Designing a minibinder for a chromosome partitioning protein

The target is a chromosome partitioning protein from the Rhizobium/Agrobacterium group.

Target sequence: MTENAPHEDDFDDVAEDRFSLSVNGVADFLSMRGAKPTVSLLSPSGDDGSTASVMLARSIAELGRSVVLVDMTVSGCPTQLMAQESELAGVSDLLFGDTPFGETIHHDRLSNAHLVPQGNAPPIHTAGILERLTMVLNALADTYDTVLLEFGAADMEGVTRLLKYIDAEIVVSLPDGDGQLASETLLELRTLGYSNVVIMSGSHVADRTAA

Starting binder: MELSYRERIREVRERLRERGYSDEEFRRLEEKHRKSFEKDFDKFLEESGGSPSTEEIEEFFKKRFEKMLDEIEKILE

Predicted complex (target, then binder):
């Protein structure tokens, strides 16, 4: 019955996710593979995952590629980590306001990466917002080698409505390597039609919370 | 040891700039290696039975970056 070690096969039922990588490993993978400029980052564990996504932006910039991180989180964690000032115009001001595109793009305080901060406007549940978001993302993709969309621990149903309009690579940011949360997230994405998903986590030691 | 190829990427880019290569021209040189990378990575995954460790994957990336940099550095000679 056991062709392979049974415990290693416990996660083969999500075999279409293929592998997990460190932050630098994901930066390398995206840079070498380069198929789509837009990357959707899902951080189901919350701000720890969003912090790793900021580190990913910095790692991609370190490789010499132009990169912008778009803070789509509720918490505003990427904005807090990257912005040099408070109350910067960002995503919501582009979508709901009259803020020019160039005024929402800011420099990271620690790298050559750029940031579109969370912004100050209300939520994006109104009609027509998805079309406007698509236009904004296309403009960013024409400007940058890589566009990172950090969704944080956002509601999966809301995020997947947006993902239907965004042709993007999908990365799940789980720095502590929570295997149950990873499996649940990957199964949910597969049910919604997303099968080529990369896990961004720590080293293989961090992938196991023991030891 | 863990930062050697990333520092090397930065150094090669600076040397190319001194020779008059733009960042865009560096990306064009990188592009020549991307298709070979995709094929080699797919083969690597098949040979690993679809279950390589994170360390094995990242060692594969390191070797591919170093090979690419070796070839780009021949232009600087």
């Amino acid at each position: 019955m056991t062709e392979n070690a049974p415990h290693e096969d416990d996660f083969d039922d999500v075999a279409e996710d293929r592998f997990s990588l460190s932050v630098n490993g994901v930066a390398d993978f995206l840079s070498m593979r380069g198929a789509k400029p837009t990357v959707s980052l899902l951080s189901p564990s919350g701000d720890d995952g969003s912090t790793a996504s900021v580190m990913l932006a910095r790692s991609i910039a370190e490789l010499g590629r132009s990169v912008v991180l778009v803070d789509m989180t509720v918490s505003g964690c990427p904005t807090q980590l990257m912005a040099q000032e408070s109350e910067l115009a960002g995503v919501s001001d582009l979508l709901f306001g009259d803020t020019p595109f160039g005024e929402t793009i800011h420099h990271d305080r620690l790298s050559n990466a750029h940031l579109v901060p969370q912004g100050n406007a209300p939520p994006i549940h109104t009609a027509g917002i998805l079309e406007r978001l698509t236009m904004v993302l296309n403009a960013l993709a024409d400007t940058y080698d890589t566009v990172l969309l950090e969704f944080g621990a956002a509601d999966m149903e809301g995020v997947t409505r947006l993902l239907k309009y965004i042709d993007a690579e999908i990365v799940v940011s789980l720095p502590d390597g929570d295997g149950q949360l990873a499996s649940e997230t990957l199964l949910e994405l597969r049910t919604l039609g997303y099968s080529n998903v990369v896990i961004m986590s720590g080293s293989h030691v961090a992938d196991r919370t023991a030891a | 040891m863990e930062l050697s190829y990333r520092e090397r990427i930065r150094e090669v880019r600076e040397r190319l700039r001194e020779r008059g290569y733009s960042d865009e021209e560096f990306r064009r040189l990188e592009e020549k290696h991307r298709k070979s990378f995709e094929k080699d990575f797919d083969k690597f995954l098949e040979e690993s039975g679809g279950s390589p460790s994170t360390e094995e994957i990242e060692e594969f990336f390191k070797k591919r970056f170093e090979k690419m940099l070796d070839e780009i550095e021949k232009i600087l000679e």

All structures and binding effects described here were computed, and none was measured.

The first round made the change E58L in the binder's fourth helix, where Glu58 had hydrogen-bonded to the target's Ser22, including its backbone, and rested against Gly25. The variant was a far poorer predicted binder, and the starting design remained the baseline. No reliable bound arrangement emerged, probably because leucine cannot form those hydrogen bonds.

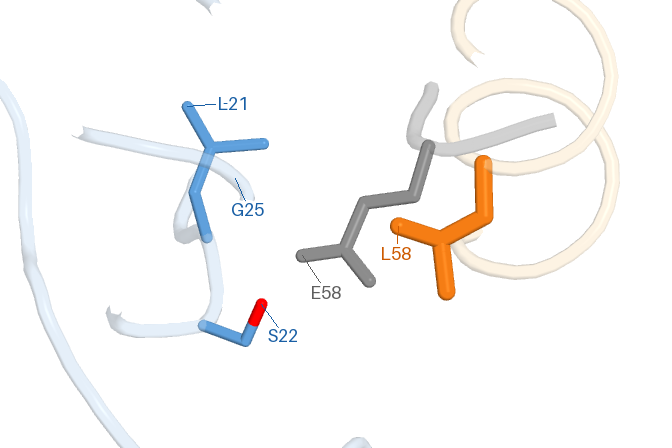
E58L laid onto the earlier design's pose near target Leu21, Ser22 and Gly25, with the old side chain gray, the new one orange and the target blue. Here and below, any dashes link polar atoms that lie close in one sampled model; the discussion ignores those that don't recur across predictions.

Round two paired R34K with F65Y. The binder's Arg34, in a loop, had lain against target Met32 and Arg33, near the like-charged Arg65, while Phe65 in the fourth helix touched target Asp28 and Met32. The modelled interface improved, and both changes entered the baseline. Lys34 met the target's Gly34, still close to Arg65, and Tyr65 kept the old ring's contacts while also reaching Leu63. That extra reach may have helped, but neither change was tested alone.

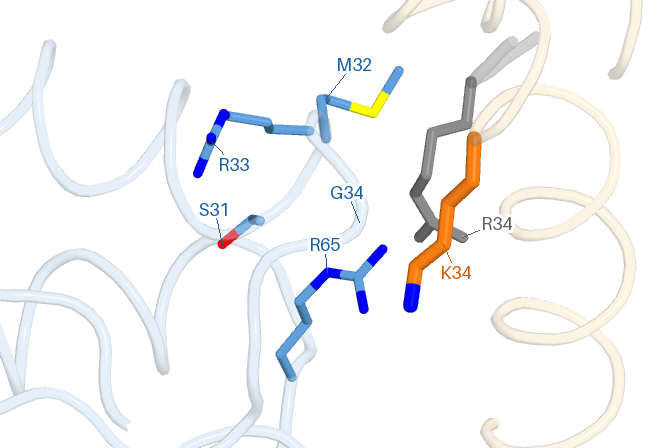
R34K with target Ser31, Met32, Arg33, Gly34 and Arg65.

Next came I9M and R27L. Ile9 in the binder's first helix had leaned on target Leu63, and Arg27 in the second had formed a salt bridge with target Asp145. The pair was predicted to be deleterious and was dropped. Met9 still met Leu63, but Leu27 only grazed the target's Arg65 and Asp145. The lost charge pairing is a plausible cause, though the methionine may share the blame.

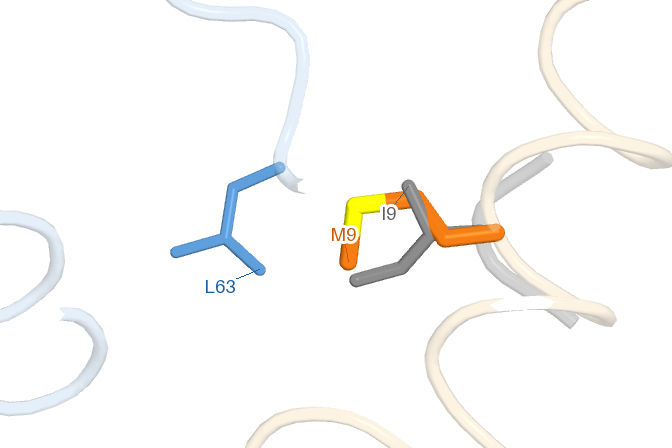
I9M beside target Leu63.

In round four, R10E reversed the charge of a first-helix residue that had only brushed the target's Glu62. The modelled interface deteriorated sharply, and the change was discarded. The variant had no dependable placement on the target. A new acid near Glu62 could repel it, so even a marginal contact may be sensitive to charge.

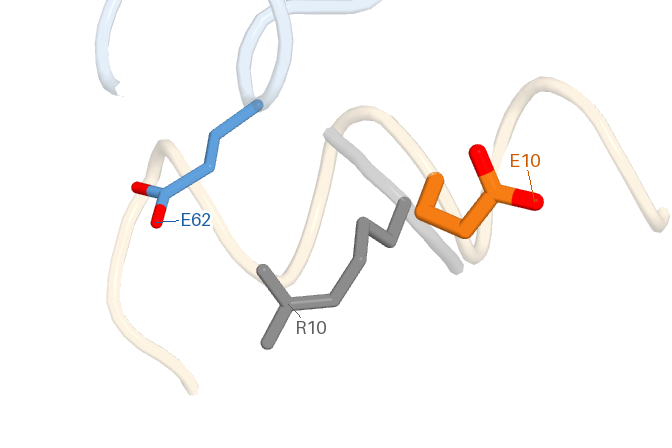
R10E beside target Glu62.

F60Y added a hydroxyl to a fourth-helix ring that had no consistent contact with the target. This made a much poorer predicted binder and was not kept. Tyr60 also stayed clear of the target. Elsewhere, binder Lys34 gained a hydrogen bond to target Ser31's backbone, and binder Thr54 stopped resting against target Ser20. These small shifts do not explain so large a setback.

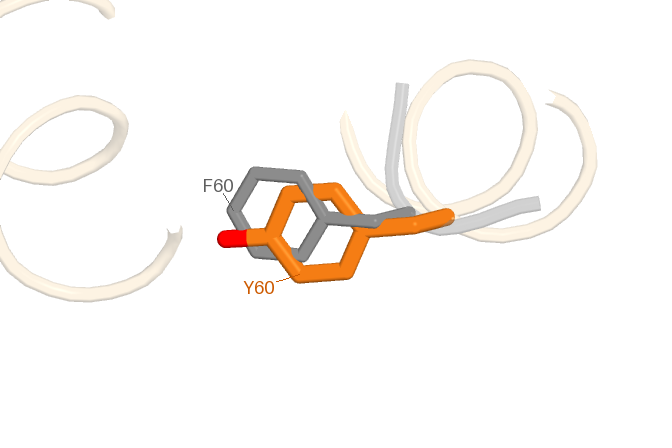
F60Y, with no target residue close enough to draw.

Round six tried E38Y in the third helix, where the binder's Glu38 had lain against target Arg33. It was predicted to be strongly deleterious, leaving the baseline as it was. No convincing complex formed in the model. A small, negatively charged side chain probably suits that arginine better than a bulky neutral ring.

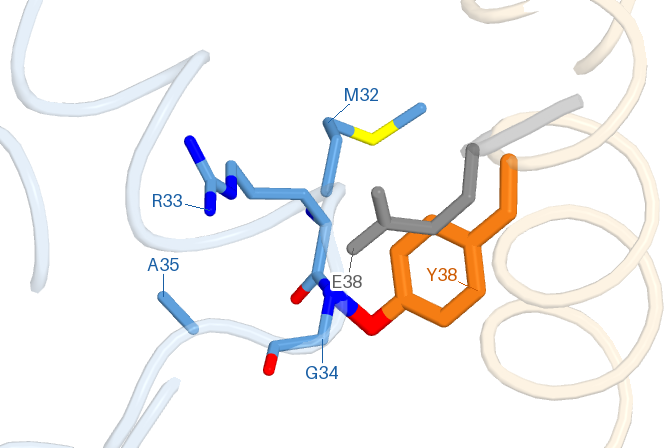
E38Y with target Met32, Arg33, Gly34 and Ala35.

I9T returned to the binder's Ile9 and its contact with target Leu63. The result was a poorer predicted binder, so isoleucine stayed. Thr9 still touched Leu63, but being smaller and more polar, it presumably made a less suitable partner for leucine.

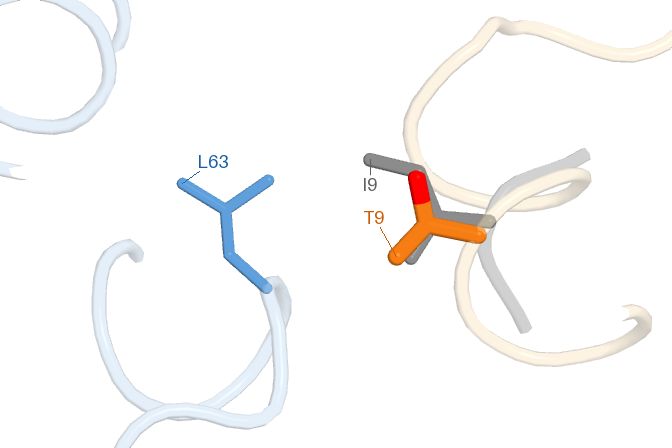
I9T beside target Leu63.

In round eight, E30Q removed the charge from a second-helix glutamate that had formed a salt bridge with target Arg65. The change was predicted to be beneficial and joined the baseline. Gln30 hydrogen-bonded to both Arg65 and the backbone of target Leu63. An amide can donate hydrogen bonds as well as accept them, which may be its advantage here. Further away, the target's Arg33 gained binder Phe41 and a salt bridge with Asp42 while losing Phe37, and binder Phe61 left target Leu21.

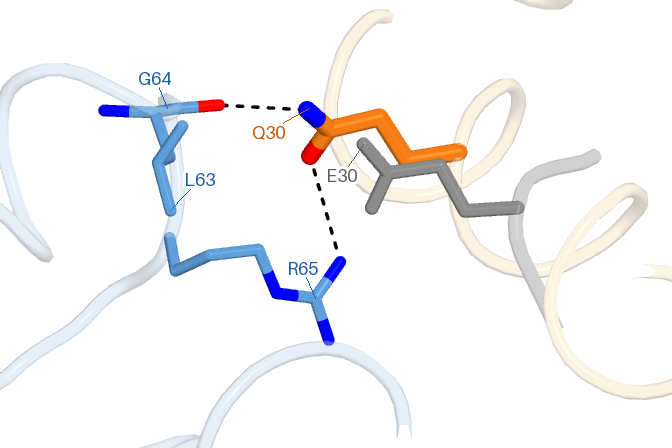
E30Q with target Leu63, Gly64 and Arg65.

Round nine combined E31F and F61L. The binder's Glu31, in the second helix, had made a salt bridge with target Arg65 while sitting near the like-charged Asp145. Phe61, in the fourth, had pressed against target Asp28 and Phe29. The modelled interface deteriorated, and the pair was set aside. Phe31 lay against Arg65 and Asp145 with no charge to offer, while Leu61 kept the old contacts and added target Gly25. The target's Arg33 traded binder Phe41 and Asp42 for Phe37. Losing the Glu31 salt bridge may have hurt, but this round alone could not separate the changes.

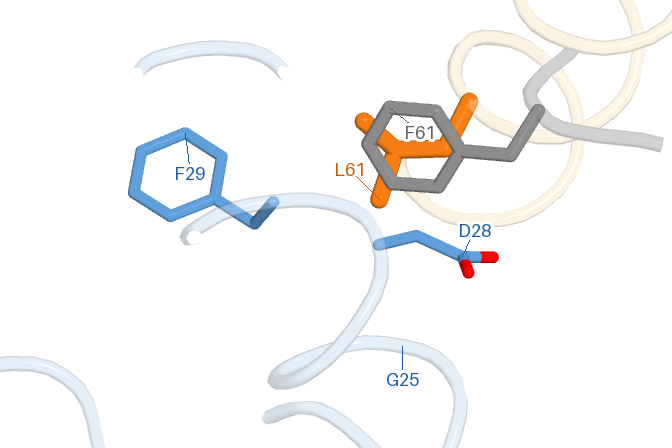
F61L with target Gly25, Asp28 and Phe29.

R13Q followed, shortening a first-helix side chain that had rested on the target's Gly64. This gave a better predicted binder and became part of the baseline. Gln13 hardly reached Gly64. Binder Arg27 gained contact with target Ser66, while binder Gln30 lost its hydrogen bond to target Arg65 and binder Asp42 its salt bridge to target Arg33. The contacts offer no clear reason for the gain.

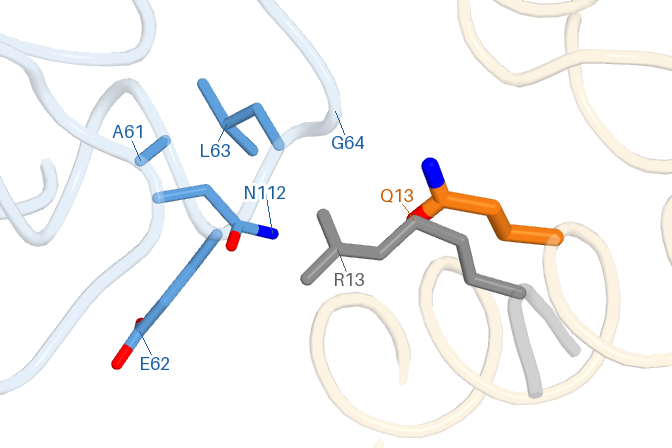
R13Q with target Ala61, Glu62, Leu63, Gly64 and Asn112.

Round eleven tested F61L by itself, with the binder's Phe61 now touching target Gly25, Asp28 and Phe29. The modelled interface improved, and the change was carried forward. Leu61 touched the same residues. Elsewhere, binder Gln30 regained its bond to target Arg65, binder Lys34 bonded to target Ser31's backbone, and binder Phe37 reached target Phe29. The smaller side chain may have let the binder settle more snugly against this target helix. That points to E31F as the problem in round nine, although the baseline had since changed.

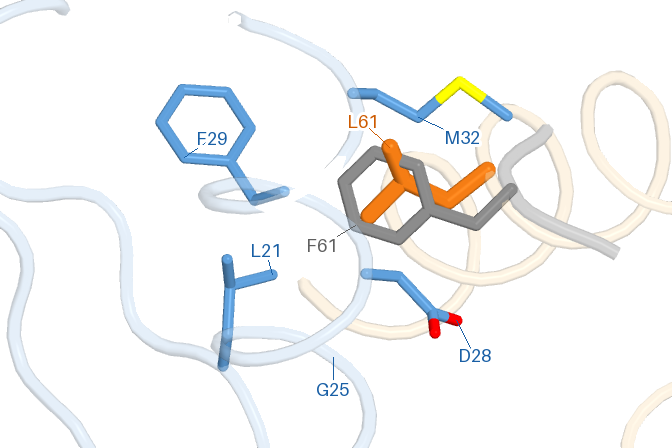
F61L with target Leu21, Gly25, Asp28, Phe29 and Met32.

Q30Y put a ring where the binder's Gln30 had hydrogen-bonded to target Arg65 and the Leu63 backbone. It was predicted to be deleterious and was not adopted. Tyr30 simply lay against Arg65, and binder Arg27 lost its hold on target Gly64 and Arg65. A new hydrogen bond from binder Tyr65 to target Asp28's backbone apparently could not make up for these losses.

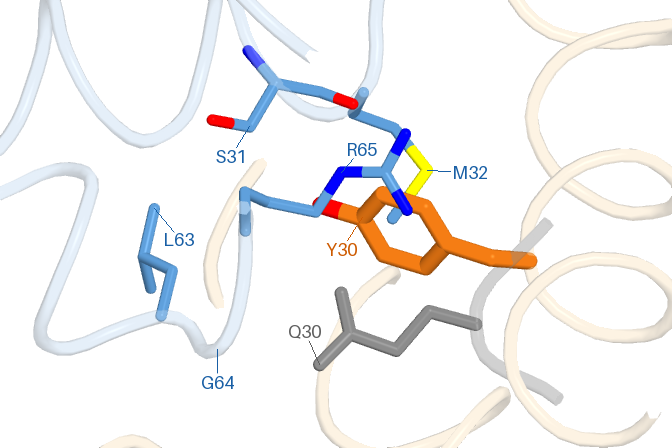
Q30Y with target Ser31, Met32, Leu63, Gly64 and Arg65.

Round thirteen made R6S and Y65V together. Arg6, in the binder's first helix, had formed salt bridges with target Asp28 and Glu62, hydrogen-bonded to Asn24 and Ser59, and touched Leu63. The binder's Tyr65 had covered target Asp28, Met32 and Leu63. The variant was a far poorer predicted binder, so both residues stayed. It found no trustworthy position on the target. Serine and valine are probably too short to preserve that network, though either change could have caused the decline.

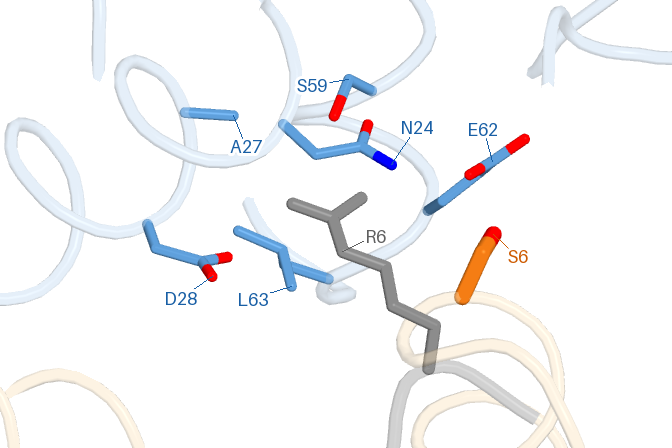
R6S laid onto the earlier design's pose, with target Asn24, Ala27, Asp28, Ser59, Glu62 and Leu63.

Y5D replaced a first-helix tyrosine that had both hydrogen-bonded to and rested against target Asp28. The modelled interface deteriorated badly, and the baseline held. The binding arrangement became uncertain, likely because the change removed a hydrogen-bond donor and placed one acid near another.

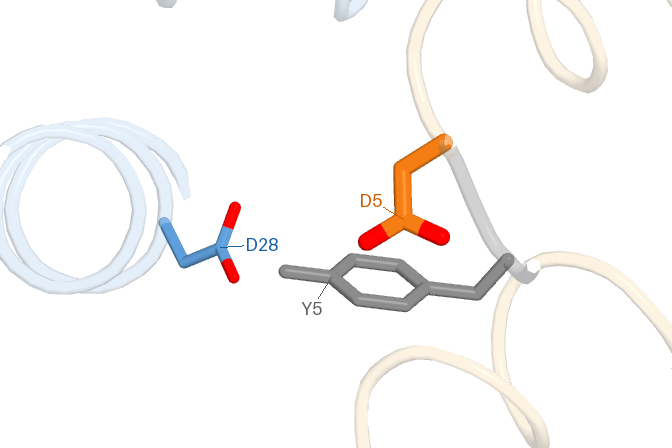
Y5D laid onto the earlier design's pose beside target Asp28.

Q30M revisited the binder's Gln30, with its hydrogen bonds to target Leu63 and Arg65. The change was predicted to be highly deleterious and was left out. Met30 made only glancing contact with either. Binder Phe26 lost target Gly64, and binder Arg27 lost target Ser66 and its backbone bond to Arg65. As with tyrosine, this suggests that the amide's hydrogen bonds help hold the second helix in place.

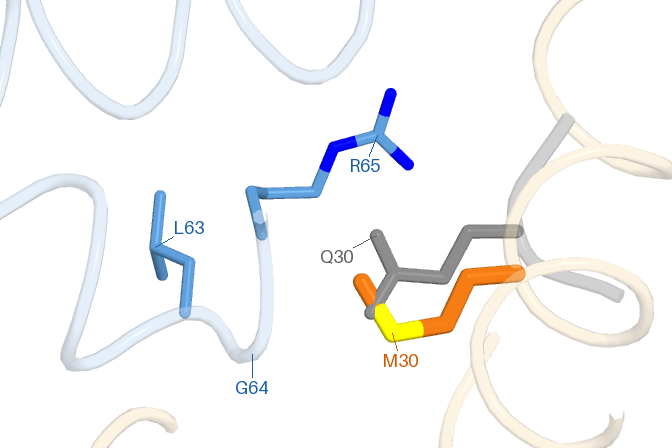
Q30M with target Leu63, Gly64 and Arg65.

In round sixteen, F37Y added a hydroxyl to a third-helix ring that had nestled against target Phe29, Met32 and Arg33. A much poorer predicted binder resulted, and phenylalanine was retained. Tyr37 kept Met32 and Arg33 but lost Phe29. Binder Phe41 also left target Phe19, and binder Gln30 lost its bond to target Arg65. The hydroxyl may have fitted poorly in this hydrophobic patch.

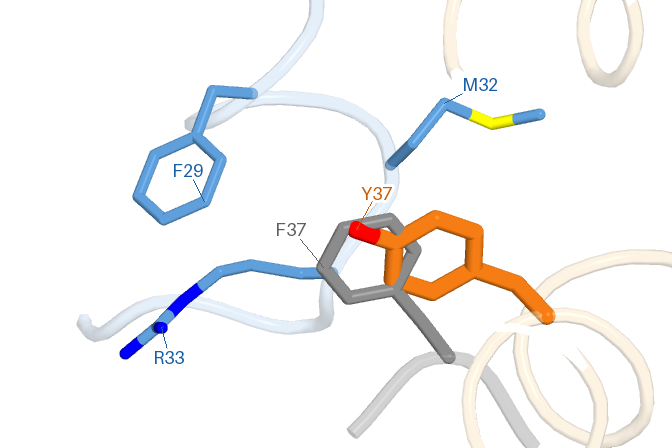
F37Y with target Phe29, Met32 and Arg33.

The best design came from round eleven and carried R13Q, E30Q, R34K, F61L and F65Y. It was a far better predicted binder than the starting design, with a confidently modelled interface.

Final binder: MELSYRERIREVQERLRERGYSDEEFRRLQEKHKKSFEKDFDKFLEESGGSPSTEEIEEFLKKRYEKMLDEIEKILE

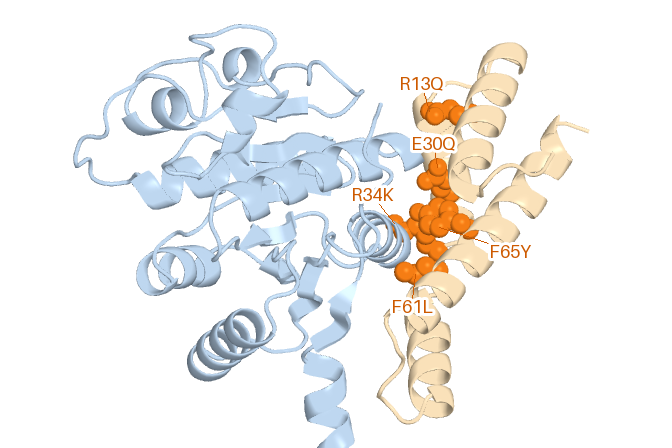
The whole final complex, with the target pale blue, the binder pale orange and the side chains that differ from the start as orange spheres.

The predictions favor a binder that covers the target's Phe19, Leu21, Phe29 and Met32 with hydrophobic side chains. Binder Phe37 and Leu61 did this, alongside the untested Phe41, Leu45 and Ile57, while Ile9 suited target Leu63. Around that patch, the predictions favor matched polar partners from the binder: Tyr5 and Arg6 for target Asp28, Glu58 for Ser22, Glu38 for Arg33, and Gln30 for Arg65 and the Leu63 backbone. They also favor Gln13, for unclear reasons. Support for binder Arg6, Arg27, Glu31, Lys34 and Tyr65 is less direct, since each was changed only as part of a pair. The predictions disfavor acids facing the target's Asp28 or Glu62, greasy or aromatic replacements for the binder's polar anchors, and added hydroxyls on its Phe37 or Phe60.